# A nanobody against an HTH HARE-type domain

The starting design is a nanobody whose CDR2, CDR3 and framework rest against a helix and adjoining loop of an HTH HARE-type domain-containing protein from Alphaproteobacteria.

Target sequence: MTDYMVTGLVKRRAALAGDMKRAQEALSQMARDLETLDAAIKLVAPDLEIEAIAPKFTKPPEDWSRRGEMSRQVLSILRTSTKPLTAREIASRMIVDRGLAATPKLVNLMTRRVSTCLRDRREQGLVRNPDARAGVWMEWEVVR

Starting nanobody: EVQLVESGGGLVQAGGSLRLSCVASGILMEELVIAWYRQPPGNERDWVATIHTTKFNYADSVKGRFTVSRDNAKNTLYLQMNSLEPEDTATYYCWDILKDIWGQGTLVTVSS

Co-folded model of the target and the binder:
């Protein structure tokens, strides 16, 4: 039949197969990098529970809003609350909802991440502080 | 100002049951986020369970055997421990996650 069609399809298949091999190699390197990071963490922070560290997802810009899981969980907790909450209260709830061990280190880590999320949502006008408290005891609520 | 006091520990045979109590003062138990921890002799503290409002989460090693409950009228958190095994031997602590305050602990010894 047409040699041009077959030649074009063969070239595209070869290119896609090459791209797939590169992606597989990149995935393998990421796995090795994680093993190296885990070993380094064990050396400098031997009491840190690596299994309790939630993955931090980095996504393509166009997919970011569909992967805003943390922001949705934070806002959902605030919307369903009958009172303003601190970042530590929100973080503790998220740890329980994810079925993770509530260790002091994980609670502190998640509190910092929730605080960053809340400050960003405040800049967007989605949440506010009803009281002038500071630090981790600062309370947050949804803007209605 | 906030204090947590554990009680109810003791010696029990393998297969037996105990109920531990954690009494809070200076704060309402309903407002607390509390975890149970245990420290086996010569080892580090291990997470057992967490209570946040009405949600409970348990370590895999105790699921189905241990149950946490709360009595707000008595300002008390309970840990019901069933089907106890020698590896459950530890000092048990309650931890106020929000205030970062620990109780002094209660010893549980499970003999074979």
């Amino acid at each position: 039949m047409t040699d041009y069609m077959v030649t074009g399809l063969v070239k595209r298949r070869a290119a896609l197969a090459g791209d797939m091999k590169r992606a597989q190699e990149a995935l393998s390197q990421m796995a090795r990098d994680l093993e190296t990071l885990d070993a380094a963490i064990k050396l400098v922070a031997p009491d840190l529970e690596i299994e309790a560290i939630a993955p931090k997802f980095t996504k393509p810009p166009e997919d970011w809003s569909r992967r805003g899981e943390m922001s949705r969980q934070v806002l959902s907790i605030l919307r369903t609350s009958t009172k303003p909450l601190t970042a530590r209260e929100i973080a503790s709830r998220m740890i329980v909802d994810r079925g993770l061990a509530a260790t002091p280190k994980l609670v502190n880590l998640m509190t910092r991440r929730v605080s960053t999320c809340l400050r960003d949502r405040r800049e967007q006008g989605l949440v506010r502080n009803p009281d002038a408290r500071a630090g981790v005891w600062m309370e947050w609520e949804v803007v209605r | 100002e906030v204090q947590l006091v554990e009680s109810g520990g003791g010696l029990v045979q393998a297969g037996g049951s105990l109920r531990l109590s954690c009494v809070a003062s200076g704060i309402l138990m309903e407002e607390l986020v509390i975890a149970w921890y245990r420290q086996p002799p010569g080892n580090e503290r291990d997470w057992v369970a967490t209570i946040h409002t009405t949600k409970f989460n348990y370590a895999d090693s105790v699921k189905g055997r241990f149950t946490v409950s709360r009595d707000n009228a008595k300002n008390t958190l309970y840990l019901q421990m069933n089907s106890l095994e020698p590896e459950d031997t530890a000092t048990y602590y309650c931890w106020d996650i929000l205030k970062d305050i620990w109780g002094q602990g209660t010893l549980v010894t499970v003999s074979s």

Residues are numbered sequentially along each chain. Along the target helix, the binder's Ile97 meets Arg88, Leu98 meets Glu89, His52 covers Arg93 and Val96, and Lys55 pairs with Asp97. The binder's Tyr37, Trp47, Asn57 and Trp95 line the target stretch from Gly99 to Pro104. All structures and binding changes here are computed, not measured. Each variant is built on, and compared with, the best design so far, called the working design.

## CDR3 against the helix

The binder's Ile97 touches target Val107 and hydrogen-bonds through its backbone to Arg88. Does Ile97→Met favour or disfavour binding?

Prediction: It favours binding, and Met97 enters the working design. The backbone bond survives, while the side chain leaves Val107 for target Ser92 and Ala102. The binder's Trp95 also reaches Ala102. A flexible side chain without isoleucine's branch near the backbone probably fits this spot more easily.

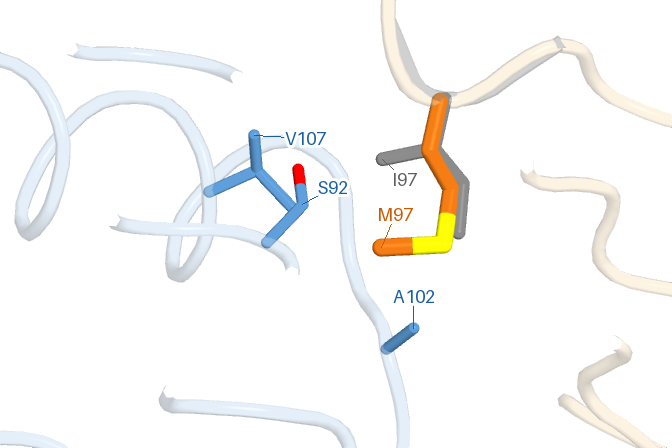
Ile97→Met, with the old binder laid onto the new pose, shows the old side chain in gray, the new in orange and target Ser92, Ala102 and Val107 in blue. Here and below, any dashes link polar atoms that lie close in one sampled model; the description keeps to bonds found in a majority of the models.

The binder's Leu98 lies against target Glu89, its backbone bonded to Arg88. How would Leu98→Ala change the interaction?

Prediction: It would strengthen it greatly, so Ala98 is kept. Alanine makes the same contacts, and the binder's Val33 now meets target Ser92, although Trp95 loses touch with Ala102 and Val107. Leucine may be needless hydrophobic bulk beside a charged glutamate.

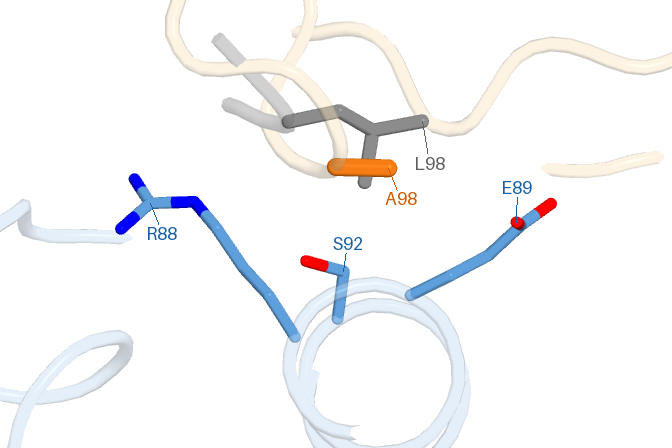
Leu98→Ala is shown with target Arg88, Glu89 and Ser92.

## CDR2 and the surrounding loops

The binder's His52 covers target Arg93 and Val96, and its Lys99 only grazes Trp137. Is the His52→Phe/Lys99→Arg variant going to bind worse?

Prediction: No, better, and both replacements are carried forward. Phe52 keeps the histidine's partners, and Arg99 forms a salt bridge with target Glu89. The binder's Trp95 regains target Val107, and Met97 reaches Ile95. Either the less polar ring or the new charge pair could help, but their effects are not separated.

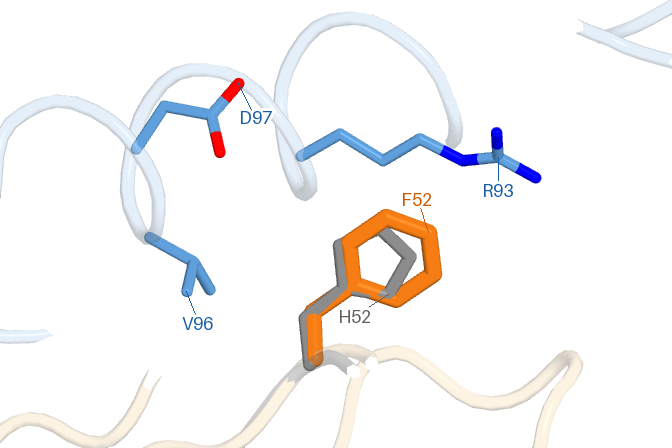
His52→Phe is shown with target Arg93, Val96 and Asp97.

Neither Met29 nor Phe56 of the binder touches the target consistently. Is Met29→Ile/Phe56→Arg favourable for binding?

Prediction: It is neither favourable nor unfavourable, and the working design stands. Neither new side chain finds a steady partner, which probably explains the result. A backbone bond from the binder's Ala98 to target Arg88, which comes and goes between models, appears here.

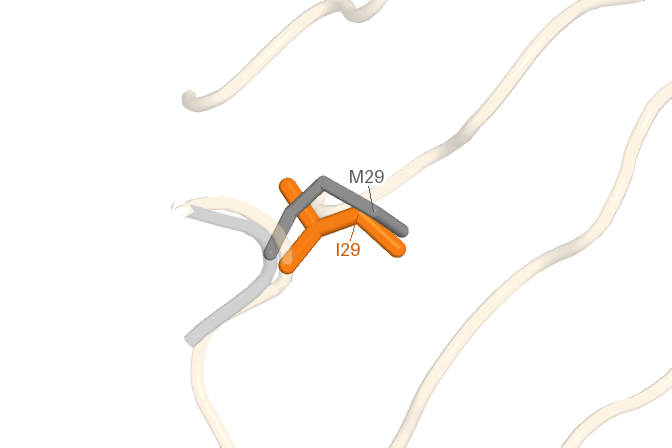
Met29→Ile is shown, with no target residue near enough to draw.

The binder's Thr53 has no lasting target contact, while Met97 touches target Ser92, Ile95 and Ala102. What would Thr53→Gly/Met97→Leu do to the interaction?

Prediction: It likely wouldn't change it, so neither is adopted. Gly53 makes no steady contact either. Leu97 retains the backbone bond to target Arg88 and trades Ile95 for Val107, plausibly an even exchange. The binder's Val33 also meets target Arg93.

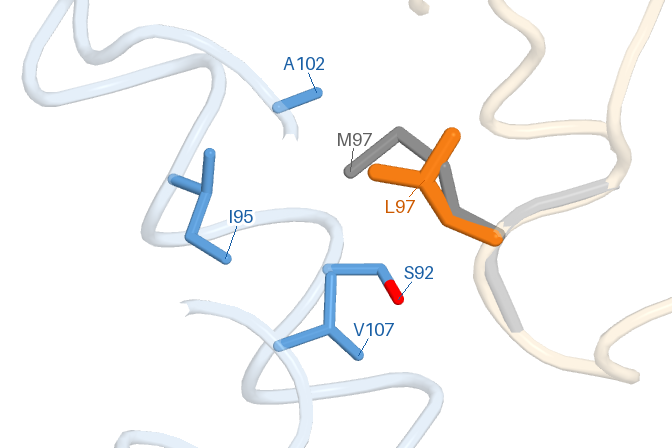
Met97→Leu is shown with target Ser92, Ile95, Ala102 and Val107.

The binder's Thr50 sits against target Val96 and Ala102. Will the Thr50→Leu variant bind worse?

Prediction: Yes, worse, so threonine stays. Leucine touches the same residues, and the binder's Val33 adds target Arg93, so the contacts alone do not explain the decline. The space may be too tight for a larger side chain, even a hydrophobic one.

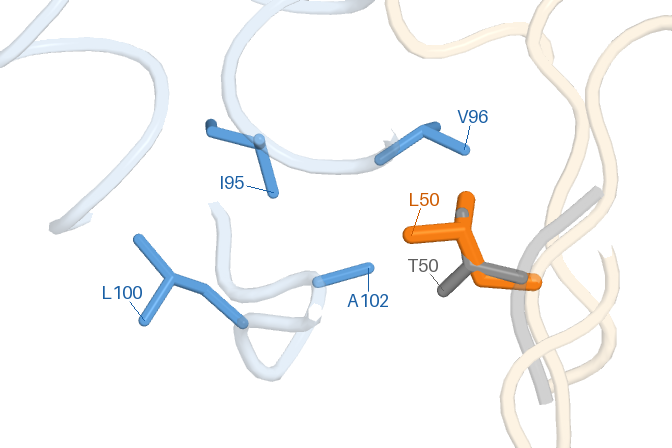
Thr50→Leu is shown with target Ile95, Val96, Leu100 and Ala102.

## CDR1 and the middle and edges of the interface

The binder's Leu32 lacks a steady partner, whereas Met97 meets target Ser92, Ile95 and Ala102. Does Leu32→Met/Met97→Leu help or hinder binding?

Prediction: It does neither, and the pair is set aside. Met32 gains no regular contact, Leu97 again exchanges target Ile95 for Val107, and the binder's Val33 reaches Arg93. Both replacements preserve hydrophobic character and approximate size, which may be why little changes.

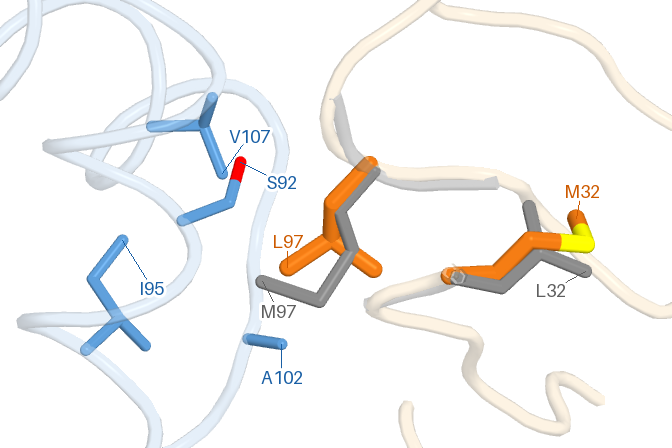
Leu32→Met/Met97→Leu is shown with target Ser92, Ile95, Ala102 and Val107.

With the binder's Met97 still against target Ser92, Ile95 and Ala102, how would Met97→Leu alone affect the interaction?

Prediction: It would probably leave it unchanged, and Met97 remains. Leucine touches target Ser92, Ala102 and Val107 and keeps the Arg88 bond. The binder's Val33 meets target Arg93 and the Ala98 backbone bonds to Ser92, without net benefit. Leucine, like methionine, is unbranched next to the backbone, which may be what this site prefers.

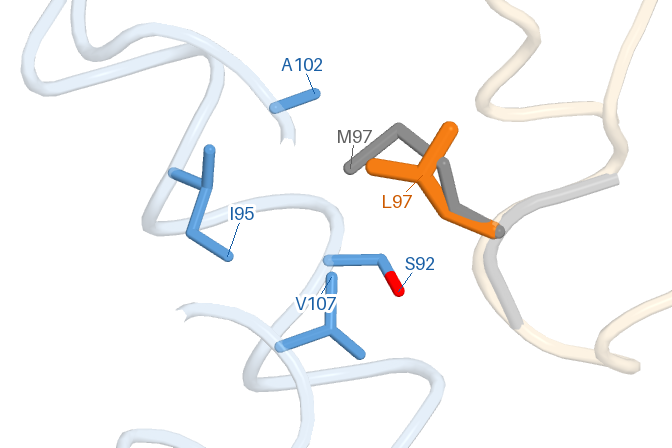
Met97→Leu on its own is shown with target Ser92, Ile95, Ala102 and Val107.

The binder's Leu32 has no regular contact with the target. Is Leu32→Met by itself going to bind worse?

Prediction: No, about equally, and leucine is retained. Met32 likewise has no steady partner, so there seems little to gain or lose. Elsewhere, the binder's Val33 picks up target Arg93, and Met97 slips off Ile95.

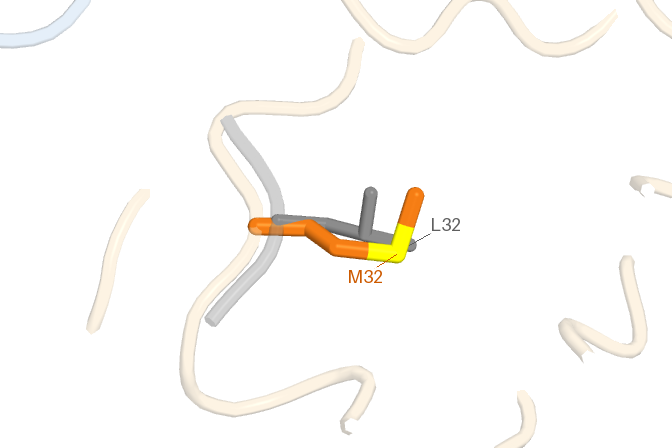
Leu32→Met is shown without target residues, as none lies close enough.

The binder's Phe56 makes no sustained target contact. Does Phe56→Arg alone favour or disfavour binding?

Prediction: It does neither, leaving the working design as it is. Arginine finds no partner, although its binder neighbours Lys55 and Asn57 both meet the target. This side chain presumably points away from the interface.

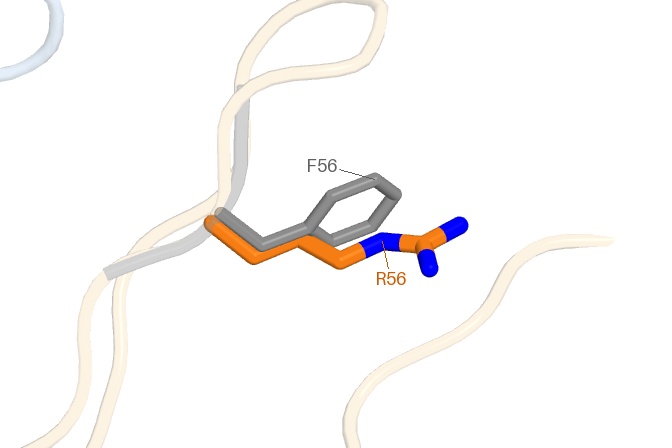
Phe56→Arg is shown, with the target too distant to draw.

The binder's Met29 also lacks a consistent partner. How would Met29→Ile alone alter the interaction?

Prediction: It likely wouldn't, and Met29 stays. Isoleucine makes no steady contact either. Since Phe56→Arg is also neutral in the model, the earlier paired result does not appear to hide opposing effects.

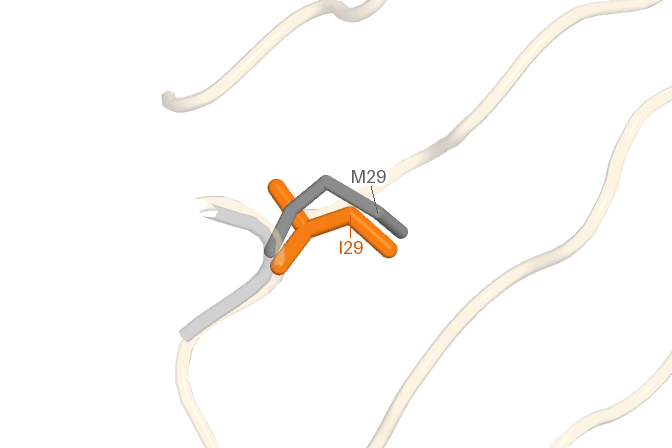
Met29→Ile on its own is shown, with no target residue within drawing range.

## The surface facing the target's helix and loop

The binder's Trp95 spans target Ala102, Thr103, Pro104 and Val107, and Ala98 touches Glu89. Will the Trp95→Ser/Ala98→Asn variant bind worse?

Prediction: Yes, far worse, and both are discarded. Ser95 holds none of the ring's contacts, while Asn98 still meets target Glu89. The binder's Glu31 loses its salt bridge to target Lys83, Thr50 leaves Ala102, and Met97 leaves Ile95 while gaining a backbone bond to Ser92. Losing the broad aromatic surface is the likeliest cause, but asparagine's extra bulk may contribute, and neither replacement is tested alone.

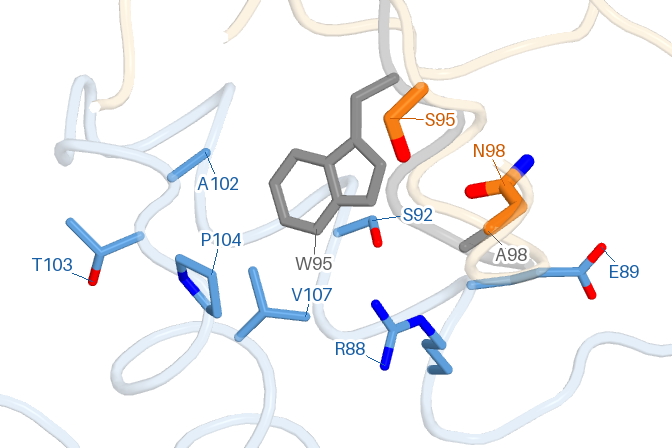
Trp95→Ser/Ala98→Asn is shown with target residues including Glu89, Ala102, Thr103, Pro104 and Val107.

The binder's Thr50 rests on target Val96 and Ala102. Is Thr50→Lys favourable or unfavourable for binding?

Prediction: It is strongly unfavourable, so Thr50 remains. Lysine keeps those contacts, adds target Ile95 and Gly99, and hydrogen-bonds to the target's Leu100 backbone, while the binder's Asn57 loses Gly99. As with leucine, crowding is plausible, here probably compounded by burying a charge among nonpolar residues.

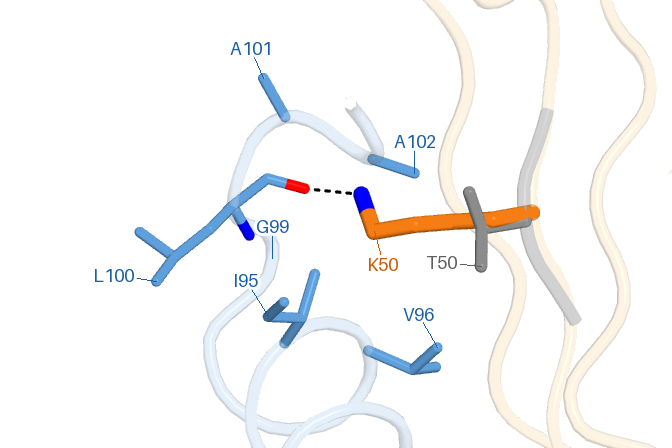
Thr50→Lys is shown with target Ile95, Val96, Gly99, Leu100, Ala101 and Ala102.

The binder's Ile51 has no stable target contact. What would Ile51→Leu do to the interaction?

Prediction: It would likely make no difference, and it is not adopted. Leucine also stays out of steady contact. This position usually faces a nanobody's core, where a similar hydrophobic residue may serve equally well.

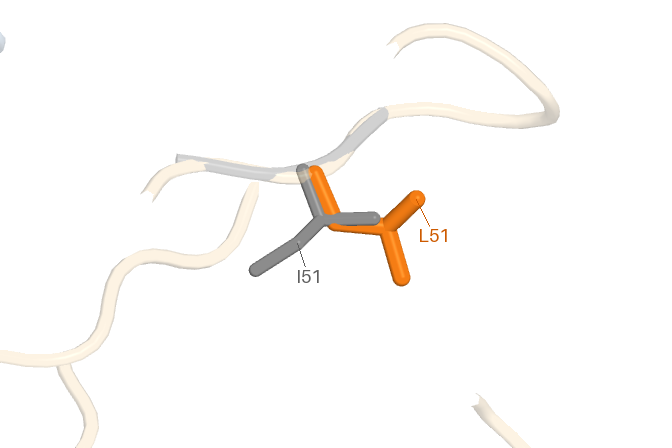
Ile51→Leu is shown, with no target residue close enough to include.

The binder's Phe52 lies over target Arg93 and Val96. Is the Phe52→Tyr variant going to bind worse?

Prediction: No, about equally, and phenylalanine stays. Tyrosine preserves both contacts and adds a hydrogen bond to target Arg93. That bond may merely repay the cost of taking the hydroxyl out of water.

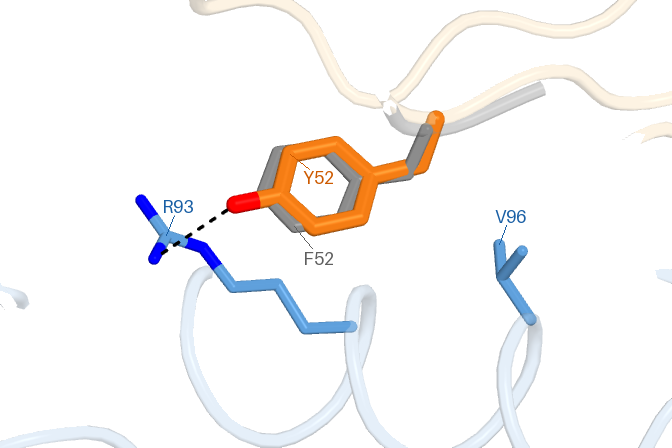
Phe52→Tyr is shown with target Arg93 and Val96.

The binder's Val33 touches target Ser92. Does Val33→Leu favour or disfavour binding?

Prediction: It strongly disfavours binding, and valine is kept. Leu33 reaches target Arg93 as well as Ser92, but its neighbours lose contacts. The binder's Thr50 leaves target Ala102, Phe52 leaves Val96, and Met97 shifts from Ile95 to Val96. The longer side chain probably wedges against the helix and unsettles the surrounding fit.

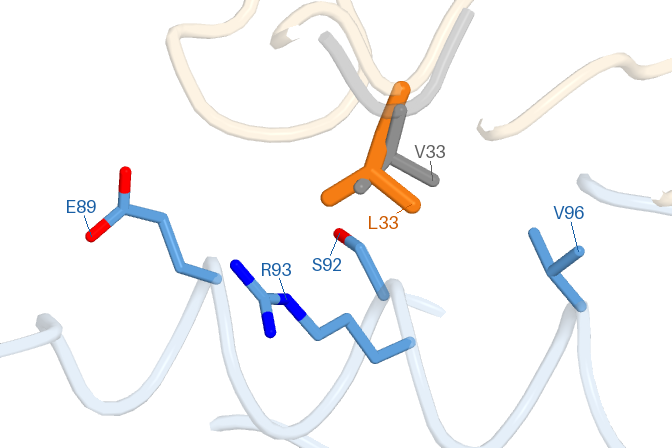
Val33→Leu is shown with target Glu89, Ser92, Arg93 and Val96.

## The whole interface

The best design carries His52→Phe/Ile97→Met/Leu98→Ala/Lys99→Arg. It is predicted to bind far better than the starting nanobody, with a confidently modelled interface.

Final nanobody: EVQLVESGGGLVQAGGSLRLSCVASGILMEELVIAWYRQPPGNERDWVATIFTTKFNYADSVKGRFTVSRDNAKNTLYLQMNSLEPEDTATYYCWDMARDIWGQGTLVTVSS

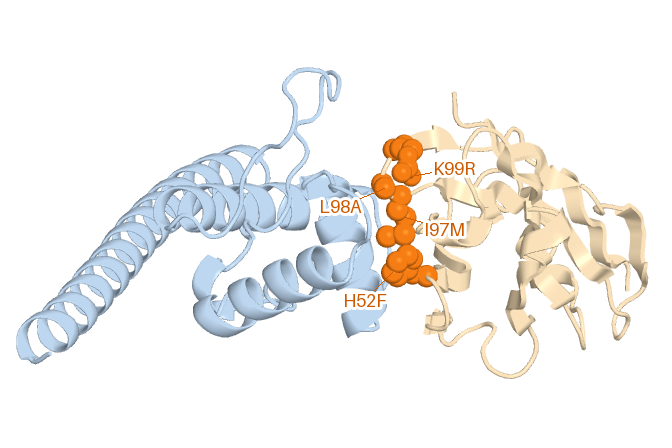
The final complex shows the target in pale blue, the binder in pale orange and the side chains that differ from the start as orange spheres.

The predictions favour a close, largely nonpolar fit against the target's helix and loop. Binder position 97 suits methionine or leucine beside target Ser92 and Ala102, with its backbone bonded to Arg88. Position 52 takes phenylalanine or tyrosine over target Arg93 and Val96. The binder's Trp95 appears worth preserving across target Ala102 to Val107, alongside Tyr37 and Trp47 at the loop.

Complementary charges accompany this fit: the binder's Glu31, Arg99 and Asp100 pair with target Lys83, Glu89 and Arg88, respectively, though none is tested alone. Binder positions 29, 32, 51, 53 and 56 show little predicted effect from the replacements tried.

Small side chains are favoured where the binder presses closest, namely Val33, Thr50 and Ala98. The predictions argue against added bulk at these positions, and especially against a long, charged side chain at 50, even when it creates new contacts.